A minibinder for a bacterial sulfatase-modifying factor enzyme-like protein

The starting design was a 63-residue minibinder that laid its first helix across helices and loops of the target, a bacterial sulfatase-modifying factor enzyme-like domain-containing protein. All structures and binding effects described here were computed, and none was measured.

Target sequence: MKKKLIPETVRVEVKGQRVEIGRFEVTRAQWAAFKPSYHFSPETANLPVSGLSFEDAQKYVQWLSQLTGEKYRLPRVAELESLSKKAKTGNTLDYWAGYTLNYDDAQQLQQFLKKKGQLTLLLPVDYFAPSGPELIFGLGGNVAEWAVNEQGQGQIVGRCAWTPEDQKTKYTPPLTYVGLRVLKEIPKEK

Starting design: MSDRSKVIIKQLINRAEVVEFLVKRRFKKLNKNGGSDSDKIEILKDYIKSILKILKLLLDQFR

Backbone model:
Amino acid sequence: MKKKLIPETVRVEVKGQRVEIGRFEVTRAQWAAFKPSYHFSPETANLPVSGLSFEDAQKYVQWLSQLTGEKYRLPRVAELESLSKKAKTGNTLDYWAGYTLNYDDAQQLQQFLKKKGQLTLLLPVDYFAPSGPELIFGLGGNVAEWAVNEQGQGQIVGRCAWTPEDQKTKYTPPLTYVGLRVLKEIPKEK
Amino acid sequence: MSDRSKVIIKQLINRAEVVEFLVKRRFKKLNKNGGSDSDKIEILKDYIKSILKILKLLLDQFR
Repeated sequence: MKKKLIPETVRVEVKGQRVEIGRFEVTRAQWAAFKPSYHFSPETANLPVSGLSFEDAQKYVQWLSQLTGEKYRLPRVAELESLSKKAKTGNTLDYWAGYTLNYDDAQQLQQFLKKKGQLTLLLPVDYFAPSGPELIFGLGGNVAEWAVNEQGQGQIVGRCAWTPEDQKTKYTPPLTYVGLRVLKEIPKEK
Repeated sequence: MSDRSKVIIKQLINRAEVVEFLVKRRFKKLNKNGGSDSDKIEILKDYIKSILKILKLLLDQFR
């Protein structure tokens, strides 16, 4: 079976513009194509890559653009927020609890997981059902995702397995719960 | 067994540990606050329901 080196994208309209957004978060196997020194257990190949800096995320999309001849970039904050508005519930801390977490329970669970000093609560990028007619995965959780804000700086957007579904409290996830998805610009032909 | 199933099995076992931690905590809180036996039974029913769901998902990995 041939491995898909290049992240699959799907055409969407976001903020009045047509772009191609990554159907999935970038996987560990896809990241390893960019960075061969990156090590992962083979069974985790379809987990989202995480624990990377904004600079590394930018280098990935630059590398992907050079490799393919296409114009890849990270999504803007507004683009991810727009796509995420209608996202189905995904891999958030509530999934692991099996009920809607209140603040105290969430904090205790986060501390318990920290004490365990173990694996992240990540799942394969296709584990939860996709959102919307374009069938985009992972918008409702798993890893939070690097985006570019209005000042051109990195900003983490979205829910992840570390954070409760309810966003009343702002959480800053550890980088081990932060990954990326790609956006491919559509050539202008109007 | 597929690599994808190996990861899912590991994570379902981790989910059971999370559920156990939370139910033990809820039980301790009820005891401190003088909760009724009916409330305690309800917590235990929720725990069993969650574990049975996890077991079903685990067994599905072998189909």

At one end of the helix, binder Asp3 and Val7 rested on the target loop around Glu43, Arg4 formed a salt bridge with target Asp126, and Ile8 lay against target Pro124 and Tyr127. In the middle, binder Gln11, Arg15 and Val18 gathered around target Trp96. Farther along, binder Phe21 and Leu22 met target Leu109, while binder Glu17 and Arg25 paired with target Lys116 and Asp105, respectively.

The first design, Lys6Ala/Val7Ala, was predicted to be strongly deleterious relative to the start. Binder Lys6 had only grazed target Glu43, but Val7 had nestled against target Glu43, Thr44 and Leu47, and Ala7 scarcely reached that loop. Binder Gln11 also lost its hydrogen bond to the backbone of target Thr120. Shortening the valine seemed the likelier cause, though the substitutions were not separated.

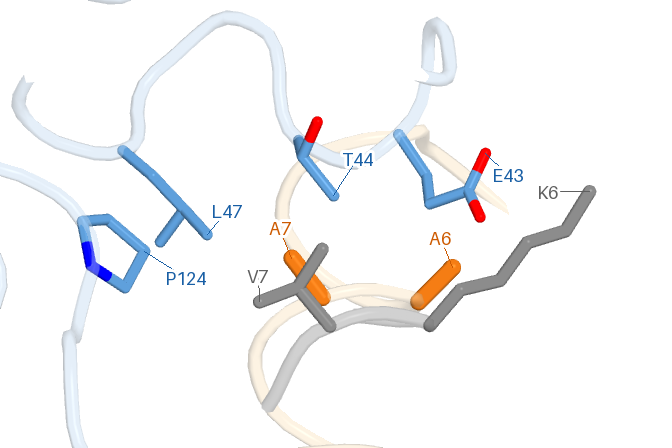
Val7Ala and Lys6Ala near target Glu43, Thr44 and Leu47, with old side chains in gray, new ones in orange and target residues in blue. The close-ups each come from a single predicted structure, whose polar contacts are dashed; the description keeps to bonds found in a majority of the models.

Gln11Tyr/Leu22Val was expected to hurt badly. Binder Gln11 had hydrogen-bonded to the backbone of target Thr120 and Leu122. Tyrosine stayed against target Trp96 and Leu123 and added Tyr95, but lost those bonds, while the shorter Val22 let go of target Ala97. Extra aromatic packing apparently could not cover these losses.

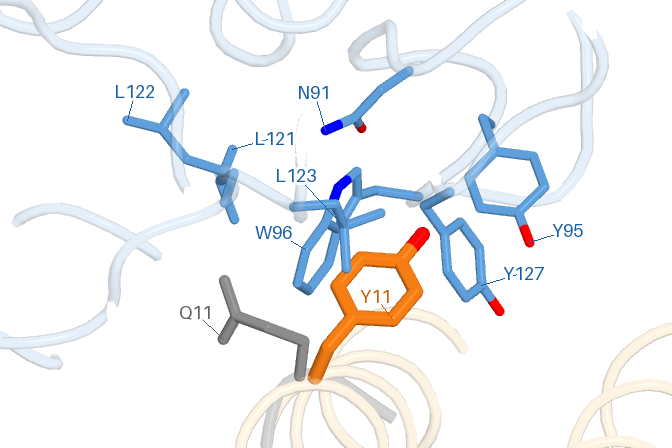
Gln11Tyr among target Tyr95, Trp96, Leu122 and Leu123.

For Arg4Met/Phe21Met, the predicted effect was strongly deleterious. Uncharged Met4 gave up the salt bridge to target Asp126 and lay on target Leu47. Binder Phe21 had covered target Gln108, Leu109 and Phe112, whereas Met21 merely brushed Gln108. With the bridge from binder Arg25 to target Asp105 also gone, both ends of the interface had probably loosened.

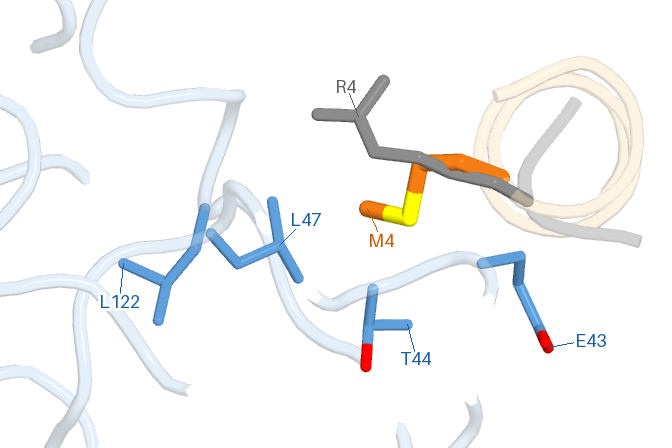
Arg4Met near target Glu43, Thr44 and Leu47, with the old binder laid onto the new pose.

Asp3Trp/Gln11Met was predicted to be deleterious. Binder Trp3 found no partner beyond target Glu43, which the aspartate had already touched. Met11 preserved the packing against target Trp96 and Leu123, but had no amide with which to bond to the target backbone. This suggested that filling glutamine's space was not enough.

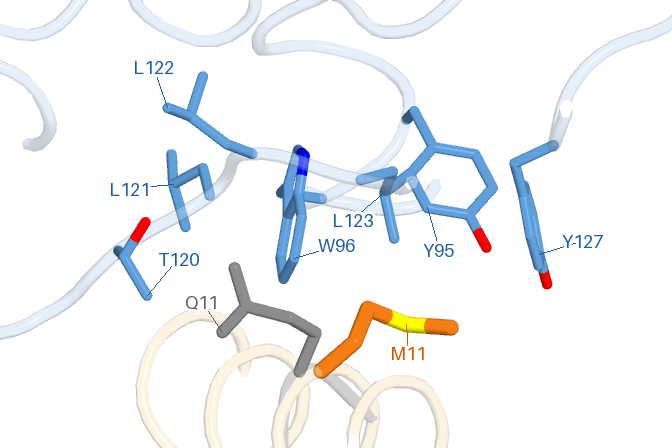
Gln11Met beside target Trp96, Thr120, Leu122 and Leu123.

Next came Ile8Ser/Arg15Tyr, which was expected to hurt. The small Ser8 lost hold of target Pro124 and Tyr127. Binder Arg15 had bonded to the backbone of target Tyr95, while Tyr15 bonded to that of target Leu121 and lay among nearby hydrophobic side chains. The whole binder shifted and its Arg4 parted from target Asp126, so the new contacts seemed to come at the expense of the original fit.

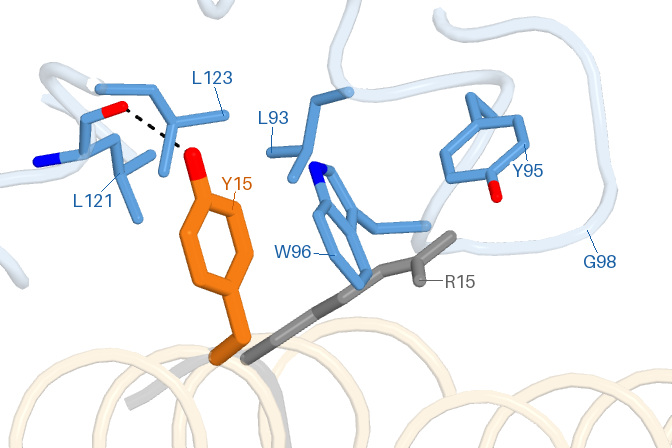
Arg15Tyr with target Leu93, Tyr95, Trp96 and Leu121.

Glu17Lys/Phe21Leu was predicted to be neutral, and the start remained the best design so far. Reversing the charge at binder position 17 removed the salt bridge to target Lys116, and Leu21 retained only target Phe112 among the ring's partners. Binder Arg25 traded its bridge to target Asp105 for a hydrogen bond to target Gln108. Neither bridge appeared essential in this setting.

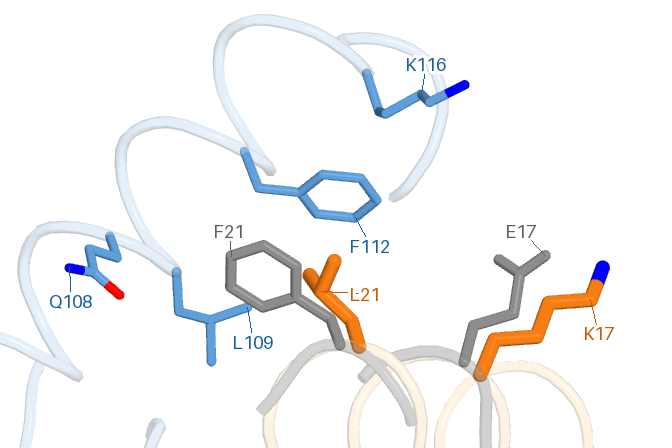
Phe21Leu and Glu17Lys opposite target Gln108, Leu109, Phe112 and Lys116.

Phe21Ile/Arg25Tyr was predicted to be beneficial, and both substitutions were carried forward. Like leucine, Ile21 touched only target Phe112. Tyr25 laid its ring against target Asp105 and Gln108, and binder Lys29 took over the salt bridge to Asp105 that Arg25 had made. The gain may have come from adding a broad ring while keeping a charge pair, although isoleucine's share could not be separated.

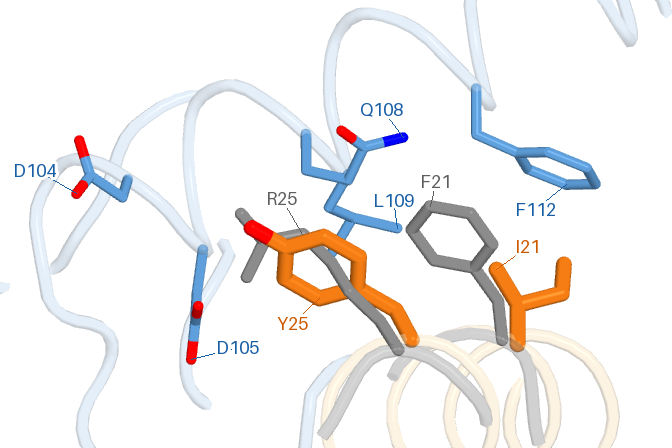
Arg25Tyr and Phe21Ile along target Asp105, Gln108 and Phe112.

On that new background, Arg15His/Arg26Gln was expected to hurt considerably. His15 stayed against target Tyr95 and Trp96, but its backbone hydrogen bond went to Trp96 instead of Tyr95. Gln26 exchanged packing on target Tyr99 for a hydrogen bond to target Asp105. The cost may have arisen farther away, where binder Arg4 lost target Asp126 and binder Ile8 lost target Pro124 and Tyr127.

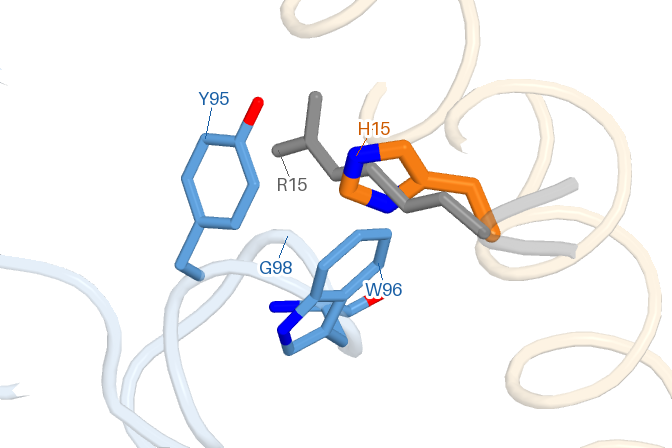
Arg15His beside target Tyr95, Trp96 and Gly98.

The prediction for Arg4Ala/Tyr25Gln was strongly deleterious. Alanine had neither the reach nor the charge to keep arginine's contacts with target Pro124 and Asp126. Gln25 only skimmed the target helix on which the tyrosine had rested, and binder Leu22 came away from target Tyr99. Either substitution could have accounted for the decline.

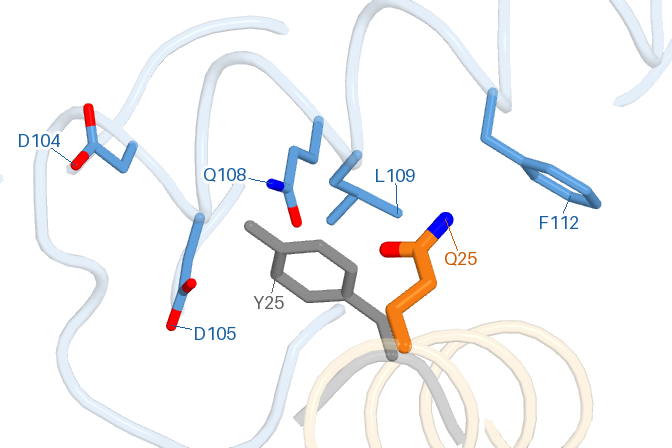
Tyr25Gln near target Asp105, Gln108, Leu109 and Phe112.

Arg15Trp/Arg26Asn was expected to hurt severely. The substitutions removed the binder arginines that had lain against target Tyr95, Trp96 and Tyr99. A rigid indole might fit poorly where flexible Arg15 had reached the target backbone, but this binder could not be placed reliably, so no new contacts could explain the result.

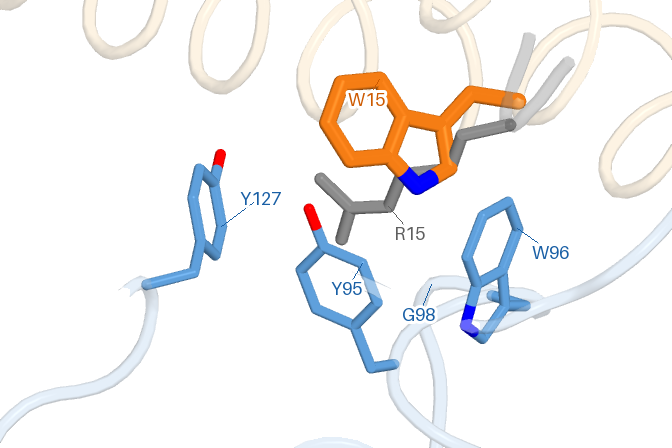
Arg15Trp near target Tyr95 and Trp96, with the variant laid onto the earlier design's pose.

Leu12Met/Ile21Phe was expected to help, and became the best design so far. Binder Leu12 had hardly reached target Tyr95, whereas the longer methionine settled against it. The restored Phe21 again spread over target Gln108, Leu109 and Phe112, now with binder Tyr25 alongside, and binder Arg15 gained a hydrogen bond to target Tyr95. Fuller packing at either site, or both, plausibly explained the improvement.

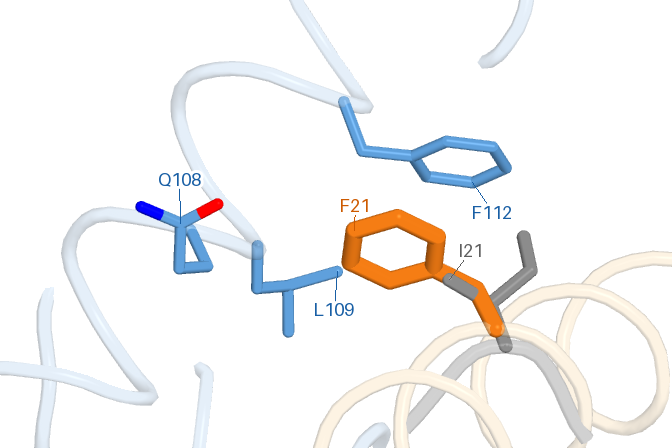
Ile21Phe against target Gln108, Leu109 and Phe112.

Gln11Asn/Leu22Arg was predicted to be highly deleterious. No dependable placement emerged, leaving only the old contacts as clues. Asparagine kept the amide but was a carbon shorter, perhaps too short to reach the backbone of target Thr120 and Leu122. Arginine brought a charge to where Leu22 had met the largely nonpolar target Ala97, Tyr99 and Leu109.

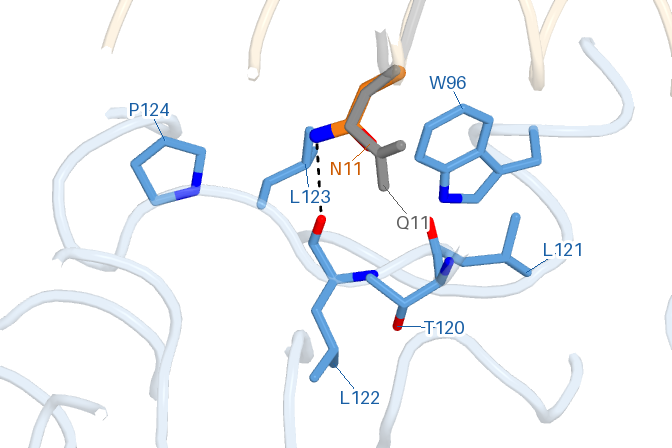
Gln11Asn with target Trp96, Thr120, Leu122 and Leu123.

With Val7Lys/Tyr25Ser, the expected effect was strongly deleterious. Compact Val7 had fitted against target Glu43, Thr44, Leu47 and Pro124, and Tyr25 had covered target Asp105 and Gln108 while bonding to Asp104. A long, charged lysine and a small serine were probably poor replacements, though the binder's position was too uncertain to show why.

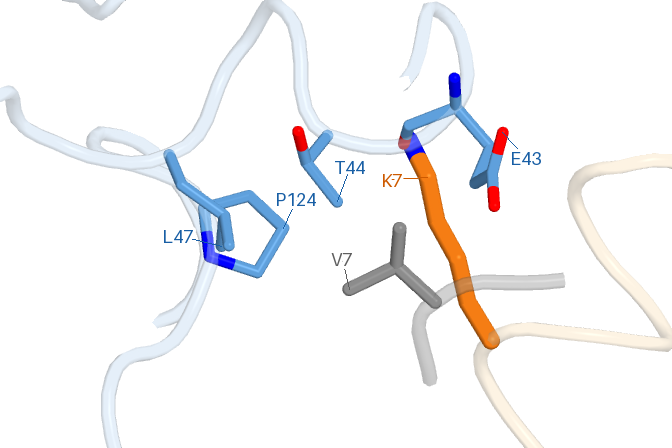
Val7Lys near target Glu43, Thr44, Leu47 and Pro124.

Ile8Leu/Gln11Glu was expected to hurt greatly. Leu8 lost isoleucine's contact with target Tyr127, Glu11 found no lasting partner, and the binder shifted, breaking the bridge from its Arg4 to target Asp126. Charged glutamate resembles glutamine in shape but cannot donate hydrogen bonds to backbone carbonyls, which may have been why it left the target loop.

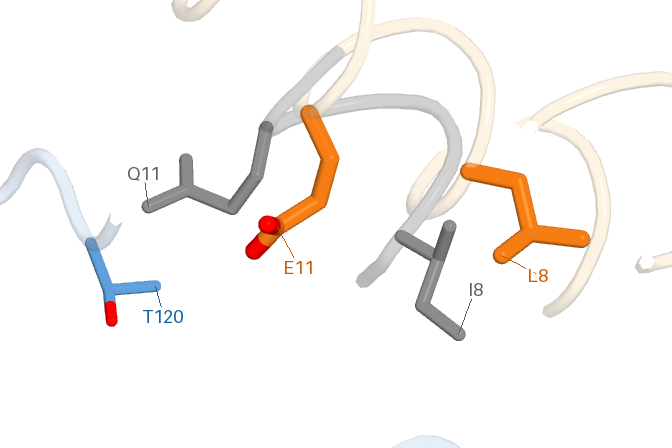
Gln11Glu and Ile8Leu near target Thr120, with the old binder laid onto the new pose.

Arg4Gln/Val18Leu was predicted to be neutral and was not kept. Gln4 replaced the salt bridge with hydrogen bonds to target Asn46 and Asp126. Leu18 extended beyond valine's partners, target Trp96 and Leu109, to reach target Phe112, Leu113 and Leu121. The added packing may have offset the lost charge pair, or both changes may simply have been tolerated.

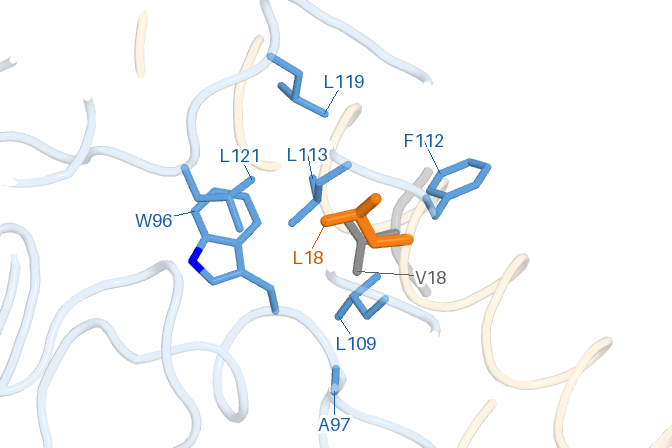
Val18Leu among target Trp96, Leu109, Phe112, Leu113 and Leu121.

Lys6Arg/Asn14Ile was predicted to be beneficial, and both substitutions were retained. Arg6 touched target Glu43 more lightly than the lysine had. Binder Asn14 had rested on target Leu119, while Ile14 lay against target Trp96. Replacing a polar amide with a hydrophobic side chain beside that indole seemed the likelier source of the gain, though it was not tried alone.

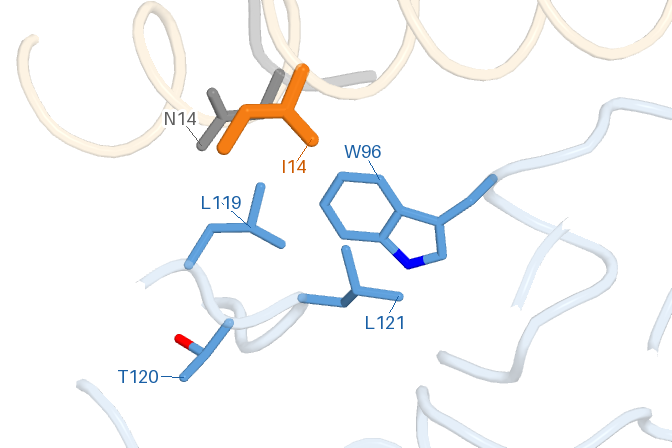
Asn14Ile beside target Trp96, Leu119 and Leu121.

Gln11Val/Asp46Val was expected to hurt substantially. Val11 contacted target Tyr95, Trp96 and Leu123 but could not make glutamine's bonds to the target backbone, and binder Met12 slipped off target Tyr95. On the binder's second helix, Val46 sat more closely against target Tyr99 than the aspartate had, apparently without making up the difference.

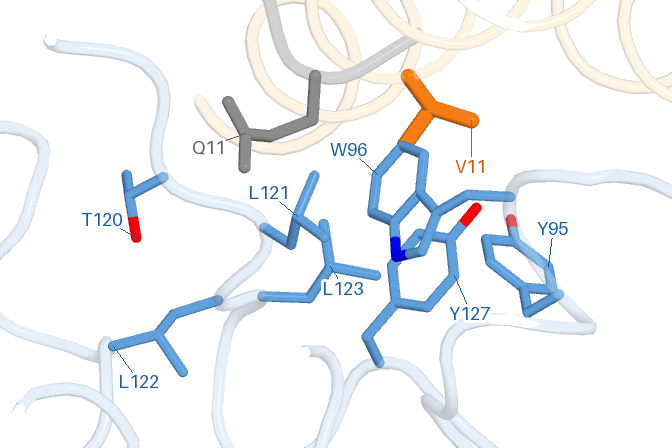
Gln11Val with target Tyr95, Trp96, Thr120, Leu122 and Leu123.

The best design overall therefore carried Lys6Arg/Leu12Met/Asn14Ile/Arg25Tyr, with binder position 21 back at its original phenylalanine. Together these substitutions were predicted to be strongly beneficial relative to the start, and the interface was modelled with confidence.

Final design: MSDRSRVIIKQMIIRAEVVEFLVKYRFKKLNKNGGSDSDKIEILKDYIKSILKILKLLLDQFR

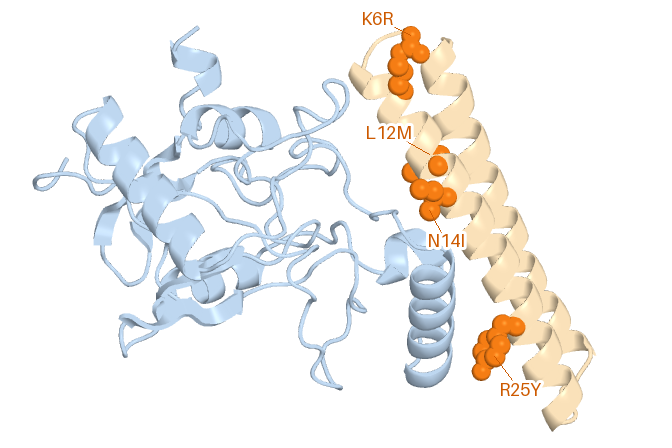
The whole final complex, with the target in pale blue, the binder in pale orange and the side chains that differ from the start as orange spheres.

Because substitutions came in pairs, the preferences of individual positions remained inferences. Most consistently, the predictions favored glutamine at binder position 11, bonded to the backbone of target Thr120 and Leu122, since every design that replaced it fared worse. Around target Tyr95 and Trp96, they favored binder Arg15 accompanied by hydrophobic Met12, Ile14 and valine or leucine at 18. Farther along, they favored binder Leu22 and Tyr25, with Lys29 pairing with target Asp105. Binder position 21 seemed to need a hydrophobic side chain reaching target Phe112, and phenylalanine made the broadest contact. At the other end, the preference was for branched, nonpolar Val7 and Ile8, and for arginine or possibly glutamine at binder position 4 to engage target Asp126.

The predictions argued against nonpolar residues at binder position 4, shrinking the side chains at 7, 8, 22 or 25, adding charge at 7, 11 or 22, and putting a ring at 15. Above all, they favored adding hydrophobic packing around the hydrogen bonds to the target backbone while leaving those bonds intact.